# Editing a nanobody against a PemK/MazF family toxin

The target was a type II toxin-antitoxin system PemK/MazF family toxin from a Chloroflexota bacterium.

Target sequence: MMNGWLSGHLCLTFVRRGNSNVVGDLVLAPLPFTDLSELKVRPVVVVADVGMRDWIVCQITSRWPERMLRIQIADSDLHNGNIRVISYARPDRIFTLNERVFRRTLGRLTDAKRDEILAAVRNLF

Starting nanobody, numbered sequentially along the chain: QVQLQESGGGLVQAGGSLRLSCAVSGITVSILNMYWYRQAPGKQRELVAIILLDKETDYADSAKGRFTISRDNTKNTVYLQMDNLKPEDTAVYYCNAKFAISSYWGQGTQVTVSS

Predicted starting complex, target first:
């Protein structure tokens, strides 16, 4: 009931700024190039809440060799939204970000795909 | 080891200015995303300002137009210039560096704004 809509306010219709992120969200966020010289906005999966509006995210890429660690994400793996190209989560590419740097919500993963990605990140340790 | 040391806090009258410094050691500041957070008594720690490694900046709504984050790579130091201070800016201010999954914090510096 307290999660209802706030009508009549442009800023309040933007749920991302209303702090409704959850593990399994698919968002655009700036990540560093491998040489650490620049940032590029890329899709990421939110994988852990670490407090103070900080989150661990897992990088998504459109190209990653099958022989490498990857988890494919298809349109059927989303509750909402579309991935127009074949996309892969990279469980070995994880970053801590504040949600203020998130640019746009792209969708949310199904529970099954979310849990598969979380397990893969967990298994790295 | 990576260490962050804040300084420059203190007591100031409303309308005044302070400049906070965050000296970084153990890692070059130019490869970090750097943040200022603050925590008032009884409240959650909240984001104030961001400077990303490519120098893009962003600010909480409460700080826009009054606060300026900057970075000096030669001194390996990040600054928060705070102008037109208000009593509601009273808090402990924390510097934070993020690098990959790592998050490093300073000890905080107290800013007190009297009315």
């Amino acid at each position: 009931m307290m999660n209802g809509w706030l009508s009549g306010h442009l800023c309040l219709t933007f749920v991302r700024r209303g702090n409704s992120n959850v593990v399994g969200d698919l968002v655009l966020a700036p990540l560093p190039f491998t040489d650490l010289s620049e940032l590029k906005v890329r899709p990421v999966v939110v994988v852990a809440d670490v407090g103070m509006r900080d989150w661990i995210v897992c990088q998504i890429t459109s190209r990653w060799p099958e022989r490498m660690l990857r988890i494919q994400i298809a349109d059927s793996d989303l509750h909402n939204g579309n991935i127009r190209v074949i996309s892969y989560a990279r469980p070995d590419r994880i970053f801590t970000l504040n949600e203020r740097v998130f640019r746009r919500t792209l969708g949310r993963l199904t529970d099954a795909k979310r849990d598969e990605i979380l397990a893969a990140v967990r298994n790295l340790f | 080891q990576v260490q962050l040391q804040e300084s420059g806090g203190g007591l100031v009258q409303a309308g005044g200015s302070l400049r906070l410094s965050c000296a970084v050691s153990g890692i070059t500041v130019s490869i970090l995303n750097m943040y200022w957070y603050r925590q008032a008594p009884g409240k959650q720690r909240e984001l104030v300002a961001i400077i990303l490694l490519d120098k893009e900046t962003d600010y909480a709504d409460s700080a826009k137009g009054r606060f300026t984050i900057s970075r000096d790579n030669t001194k390996n130091t990040v600054y928060l210039q705070m102008d037109n201070l208000k009593p509601e800016d009273t808090a402990v201010y924390y510097c934070n560096a993020k690098f990959a999954i790592s998050s490093y914090w300073g000890q905080g510096t107290q800013v007190t704004v009297s009315s």

All structures and binding outcomes here were computed, and none was backed by experiment.

## I31L/I50L/L53F

The first variant exchanged three hydrophobic binder residues. I31 in CDR1 rested against target L36, while in CDR2, I50 touched target R100 and V101, and L53 touched target E38 and L39.

With I31L/I50L/L53F applied, contact with the target was predicted to weaken sharply. No reliable bound arrangement emerged. All three side chains stayed hydrophobic, which suggested that shape mattered, although no single edit could be blamed.

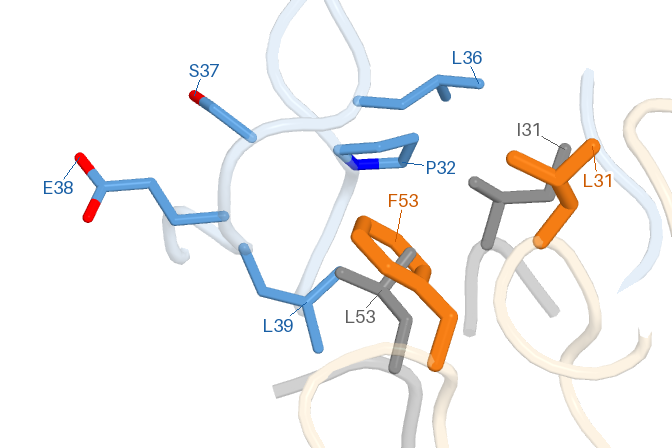
L53F and I31L near target L36, E38 and L39, with old side chains gray, new ones orange and target residues blue. These views use one predicted model apiece and draw its polar contacts as dashes; the text follows the consensus of the predictions, so the two can differ.

## L53N/A100G

Binder L53 lay against target E38 and L39, and A100 in CDR3 shared a backbone-to-backbone hydrogen bond with target T96.

Carrying L53N/A100G, the binder was expected to bind far less readily than the starting design. It could not be placed with confidence. Asparagine may have given up useful nonpolar packing, or glycine may have made CDR3 too flexible to hold its backbone pairing.

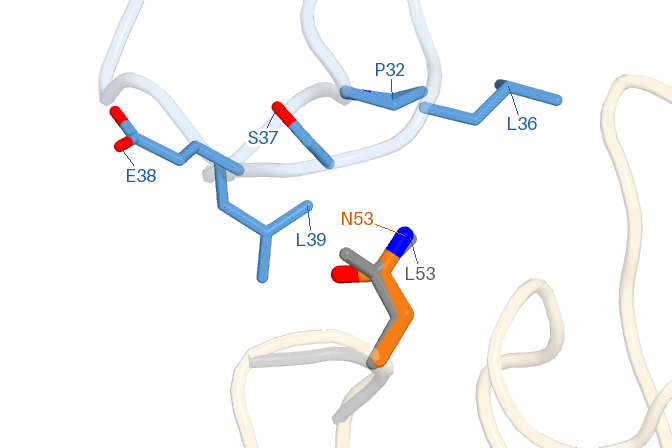
L53N beside target S37, E38 and L39.

## D54V/D58Q/Y59E

In the binder's CDR2, D54 touched target L39, D58 formed a salt bridge with target R100, and the backbone of Y59 hydrogen-bonded to the same arginine.

The modelled complex bearing D54V/D58Q/Y59E was much looser than that of the starting design. Its geometry was uncertain. Removing the charge that paired with target R100 was one plausible cause, though the other edits could also have contributed.

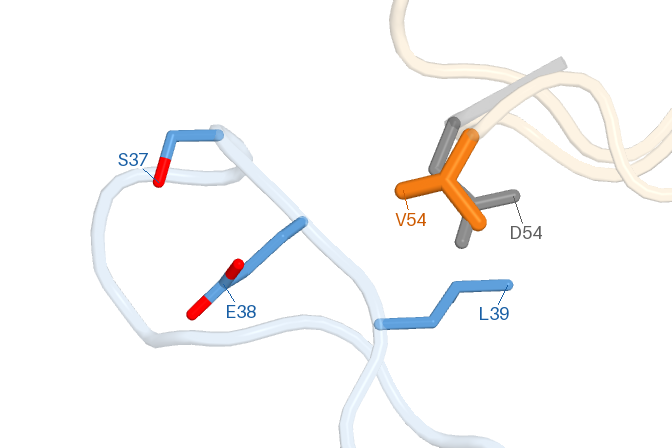
Binder edit D54V near target S37, E38 and L39.

## N33Y/I50M

Binder N33 in CDR1 only grazed target L39, while I50 sat against target R100 and V101.

When N33Y/I50M was applied, predicted contact with the target strengthened, and this variant became the running best. Y33 hydrogen-bonded to the backbone of target P30 and nestled against target P32, L39 and L97. M50 kept the partners isoleucine had, and a few contacts shifted elsewhere. Tyrosine probably suited this patch because its ring could cover nonpolar surface while its hydroxyl reached a backbone group, but neither edit was tried alone.

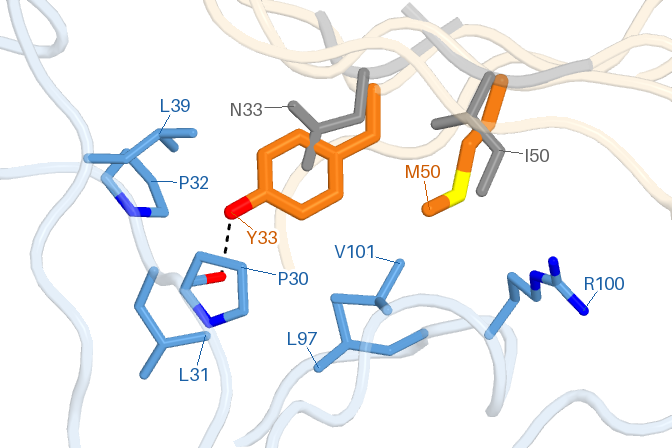
N33Y and I50M among target P30, P32, L39, L97, R100 and V101.

## I31V/L52D

With N33Y/I50M carried forward, binder I31 touched target L36, and L52 in CDR2 lay against target L39 and V101.

Given I31V/L52D, the binder was predicted to engage the target much less readily. No dependable pose was found. Burying an aspartate between hydrophobic side chains strips it of water without offering a partner, a likely cost here, and the shorter valine may have added to the loss.

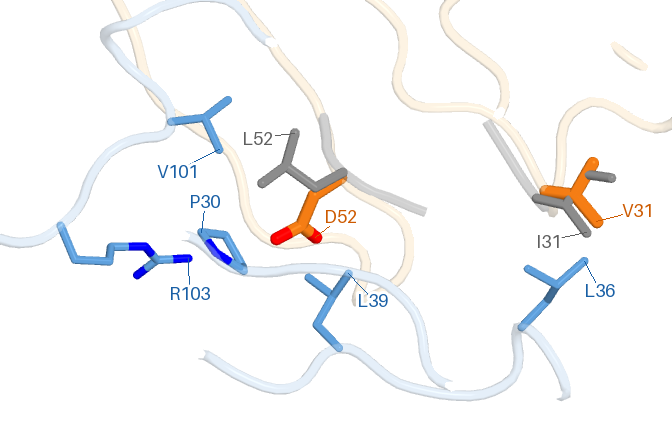
L52D and I31V with target L36, L39 and V101.

## D58H

This edit replaced only binder D58, a salt-bridge partner of target R100.

The complex bearing D58H was computed to be far looser than with the running best. The binder's placement was too uncertain to assign contacts. Histidine is bulkier than aspartate and mostly neutral, so it probably could not replace the attraction to arginine.

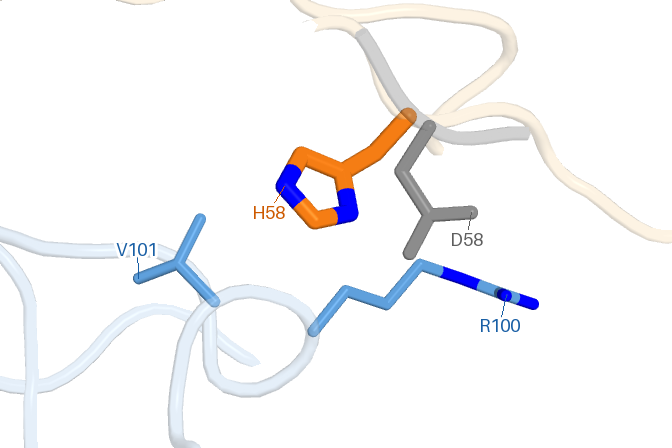
D58H beside target R100 and V101.

## I31N

Binder I31 made a hydrophobic contact with L36, in a loop of the target.

Once I31N was applied, contact with the target was expected to weaken greatly. N31 still reached target L36, while binder K55 lost its contact with target L39. A polar amide was probably a poor partner for leucine, although the contacts alone did not explain so large a drop.

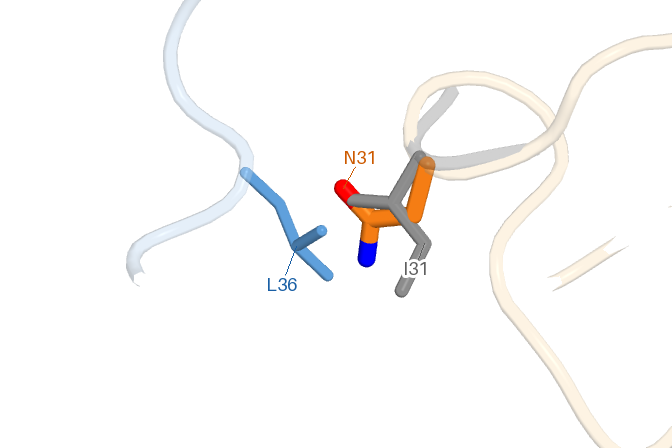
I31N next to target L36.

## K98H

Binder K98 in CDR3 formed a salt bridge with target D54 and lay along target T96 and L97.

With K98H, the binder was predicted to bind more readily, and the edit joined the running best. H98 hydrogen-bonded to target D54 and to the backbone of target T96, while still resting on target T96 and L97. Elsewhere, binder Y37 traded its hydrogen bond with target D54 for packing against target M52, binder L47 left target N98, and binder D61 lost its salt bridge with target R100. A compact ring serving two polar partners apparently outweighed those losses.

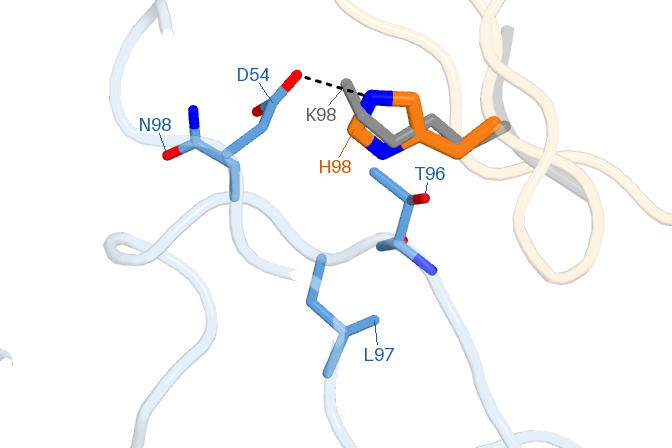
K98H with target D54, T96, L97 and N98.

## Y33R/L52Y/S103A

Binder Y33 bonded to the backbone of target P30 and covered target P32, L39 and L97. L52 touched target L39 and V101, and S103 in CDR3 had no steady partner.

The predicted complex with Y33R/L52Y/S103A was much looser than with the running best. It gave no trustworthy pose. Arginine may have brought charge into a largely nonpolar patch, and tyrosine may have crowded position 52.

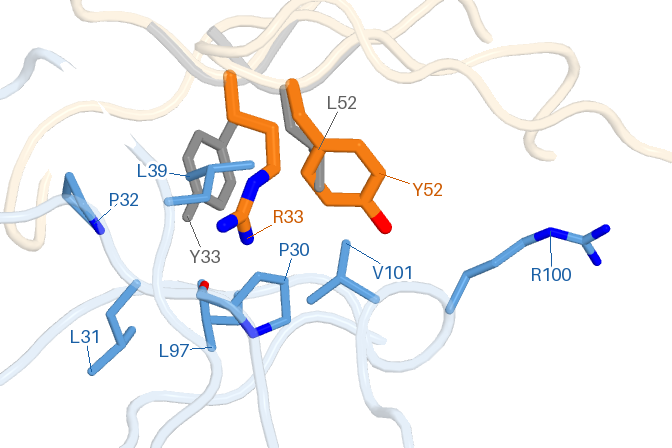
Y33R and L52Y among target P30, P32, L39, L97 and V101.

## D58R

This edit reversed the charge of binder D58, which paired with target R100.

Under D58R, modelled contact with the target weakened steeply. R58 found a hydrogen bond to the backbone of target R100, but the salt bridge was gone and the new positive charge sat near target R103. The hydrogen bond probably could not repay an attraction turned into a repulsion.

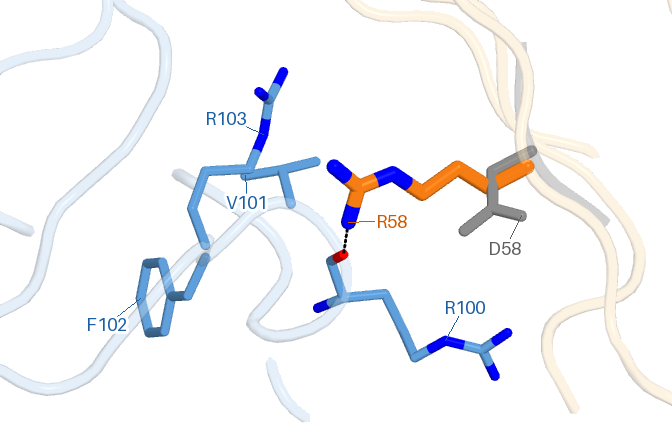
D58R near target R100, V101, F102 and R103.

## L52M/I101L

Binder L52 touched target L39 and V101. I101 in CDR3 leaned on target I94 and F95, and its backbone hydrogen-bonded to target T96.

Bearing L52M/I101L, the binder was expected to bind less readily. Both positions kept their partners, with M52 adding target P30 and L101 adding target I56. Target L39, however, lost binder Y33 and E56 while gaining binder D54. The new shapes may have reached farther at the expense of neighbouring packing.

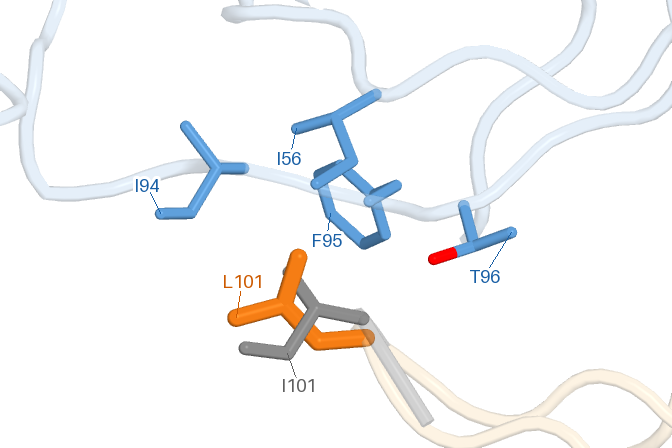
I101L with target I56, I94, F95 and T96.

## D58N

Binder D58, salt-bridged to target R100, was exchanged for a neutral residue of nearly the same shape.

The complex bearing D58N was predicted to be looser than with the running best. N58 still touched and hydrogen-bonded to target R100, which may explain why the loss was smaller than with histidine or arginine. Together, these substitutions suggested that the negative charge itself mattered.

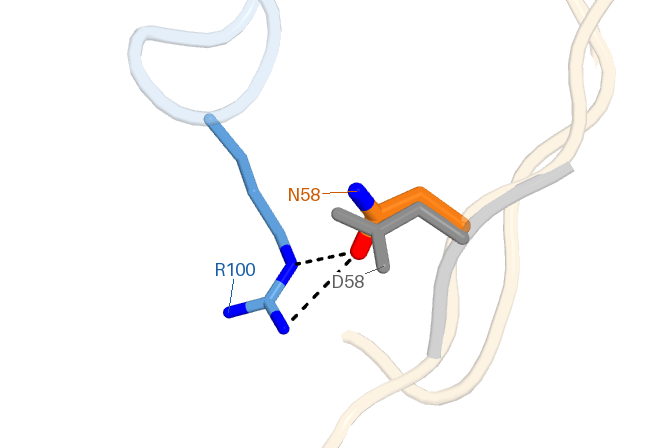
D58N beside target R100.

## I31L/E56F

Binder I31 rested on target L36, while E56 in CDR2 touched target L39 and formed a salt bridge with target R103.

When I31L/E56F was applied, computed contact with the target weakened. L31 stayed against target L36, but F56 only skimmed target L39 and R103. The ring probably offered too little packing to replace the salt bridge, though a cost from I31L could not be excluded.

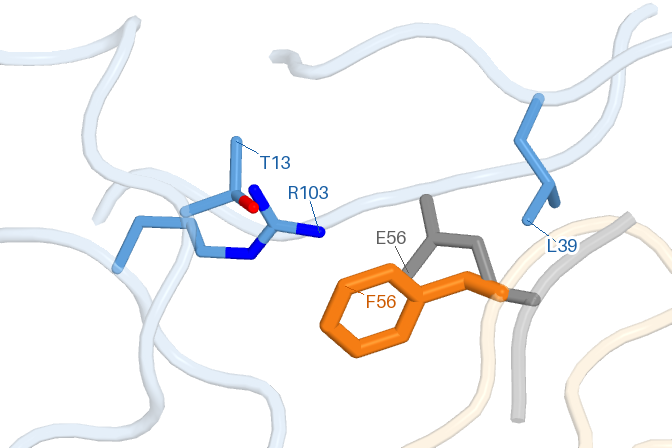
E56F near target T13, L39 and R103.

## Y33E/M50I/L53G

Binder Y33 occupied the patch formed by target P30, P32, L39 and L97. M50 touched target R100 and V101, and L53 touched target L39.

With Y33E/M50I/L53G, the binder was predicted to bind far less readily. No convincing bound structure resulted. Position 50 returned to its starting residue, while the other edits removed an aromatic ring and a leucine side chain, probably leaving too little nonpolar surface around target L39.

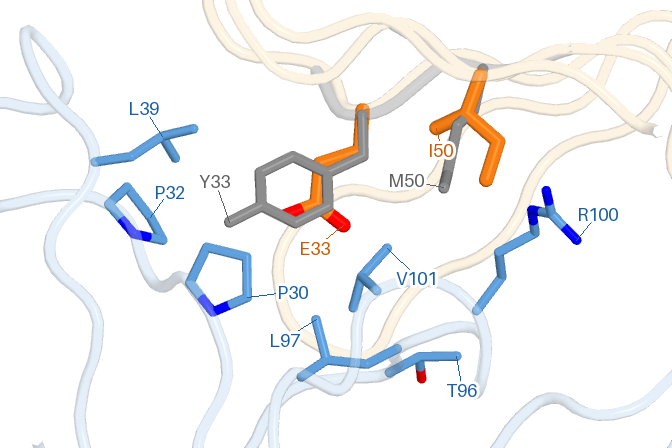
Y33E and M50I with target P30, P32, L39, L97, R100 and V101.

## S102I

Binder S102 in CDR3 made only glancing contact with target T96.

The modelled complex carrying S102I was far looser than with the running best. I102 likewise hardly reached target T96, so the contacts did not explain the result. A bulky, branched side chain might have disturbed the conformation of CDR3.

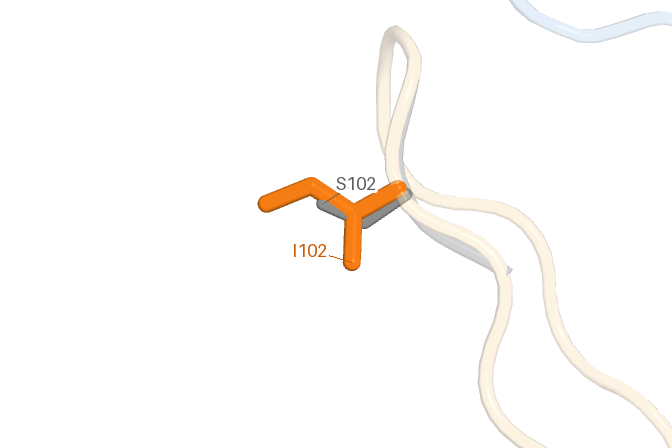
S102I, with no target residue close enough to be drawn.

## T28S/I31Y/L53M

Binder T28 in CDR1 had no lasting contact with the target. I31 touched target L36, and L53 touched target L39.

With T28S/I31Y/L53M applied, contact with the target was predicted to strengthen, making this variant the running best. Y31 spanned target L36 and S37, M53 reached target P32, S37 and L39, and S28 still had no steady partner. Binder Y33 and E56 lost contact with target L39, as did binder L52 with target V101. A broad ring and a flexible methionine may have covered the target's loop more fully, although no edit was isolated.

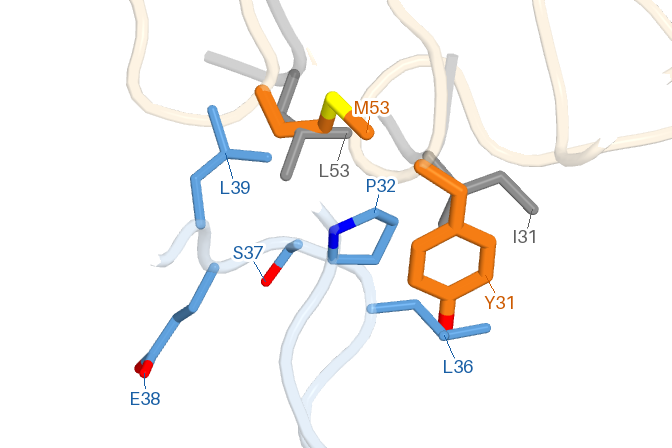
L53M and I31Y against target P32, L36, S37 and L39.

## T28S/I31Y/N33Y/I50M/L53M/K98H

The best design overall combined these six edits and was predicted to bind far better than the starting nanobody, with a confidently modelled interface.

Final sequence: QVQLQESGGGLVQAGGSLRLSCAVSGISVSYLYMYWYRQAPGKQRELVAMILMDKETDYADSAKGRFTISRDNTKNTVYLQMDNLKPEDTAVYYCNAHFAISSYWGQGTQVTVSS

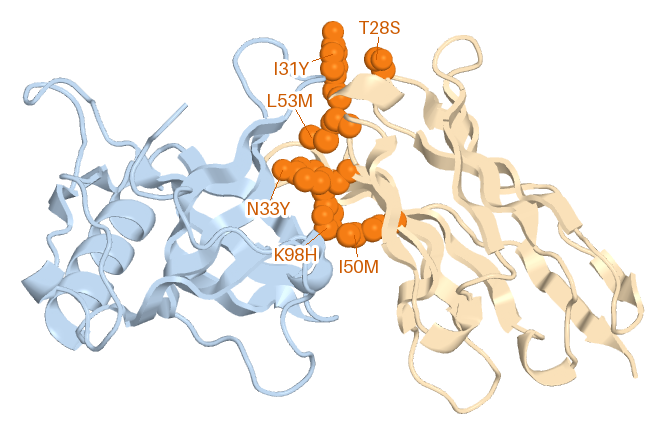
The whole final complex, with the target pale blue, the binder pale orange and side chains that differ from the start as orange spheres.

## What the predictions favored

Opposite target R100 and R103, the predictions favored acidic side chains. The evidence was clearest for binder D58, where even asparagine fell short, and less direct for binder E56.

Around target P30, P32, L36 and L39, they favored aromatic or hydrophobic binder residues: tyrosine at 31 and 33, leucine at 52 and methionine at 53, with methionine at 50 against target R100 and V101. The new residues here arrived in groups, so their individual shares remained unknown.

Along target I94 to L97, they favored histidine at binder position 98, bonding to both target D54 and the backbone of target T96. They also favored keeping binder A100 and I101, with their backbone hydrogen bonds, and the small S102 beside them.

The changes to avoid, by these predictions, were a neutral or positive residue at binder position 58, asparagine at 31 and isoleucine at 102. Combined edits also argued against charge at 33 or 52, and against glycine at 53 or 100. Several hydrophobic exchanges lowered predicted binding too, so each side chain appeared to need a suitable shape as well as suitable chemistry.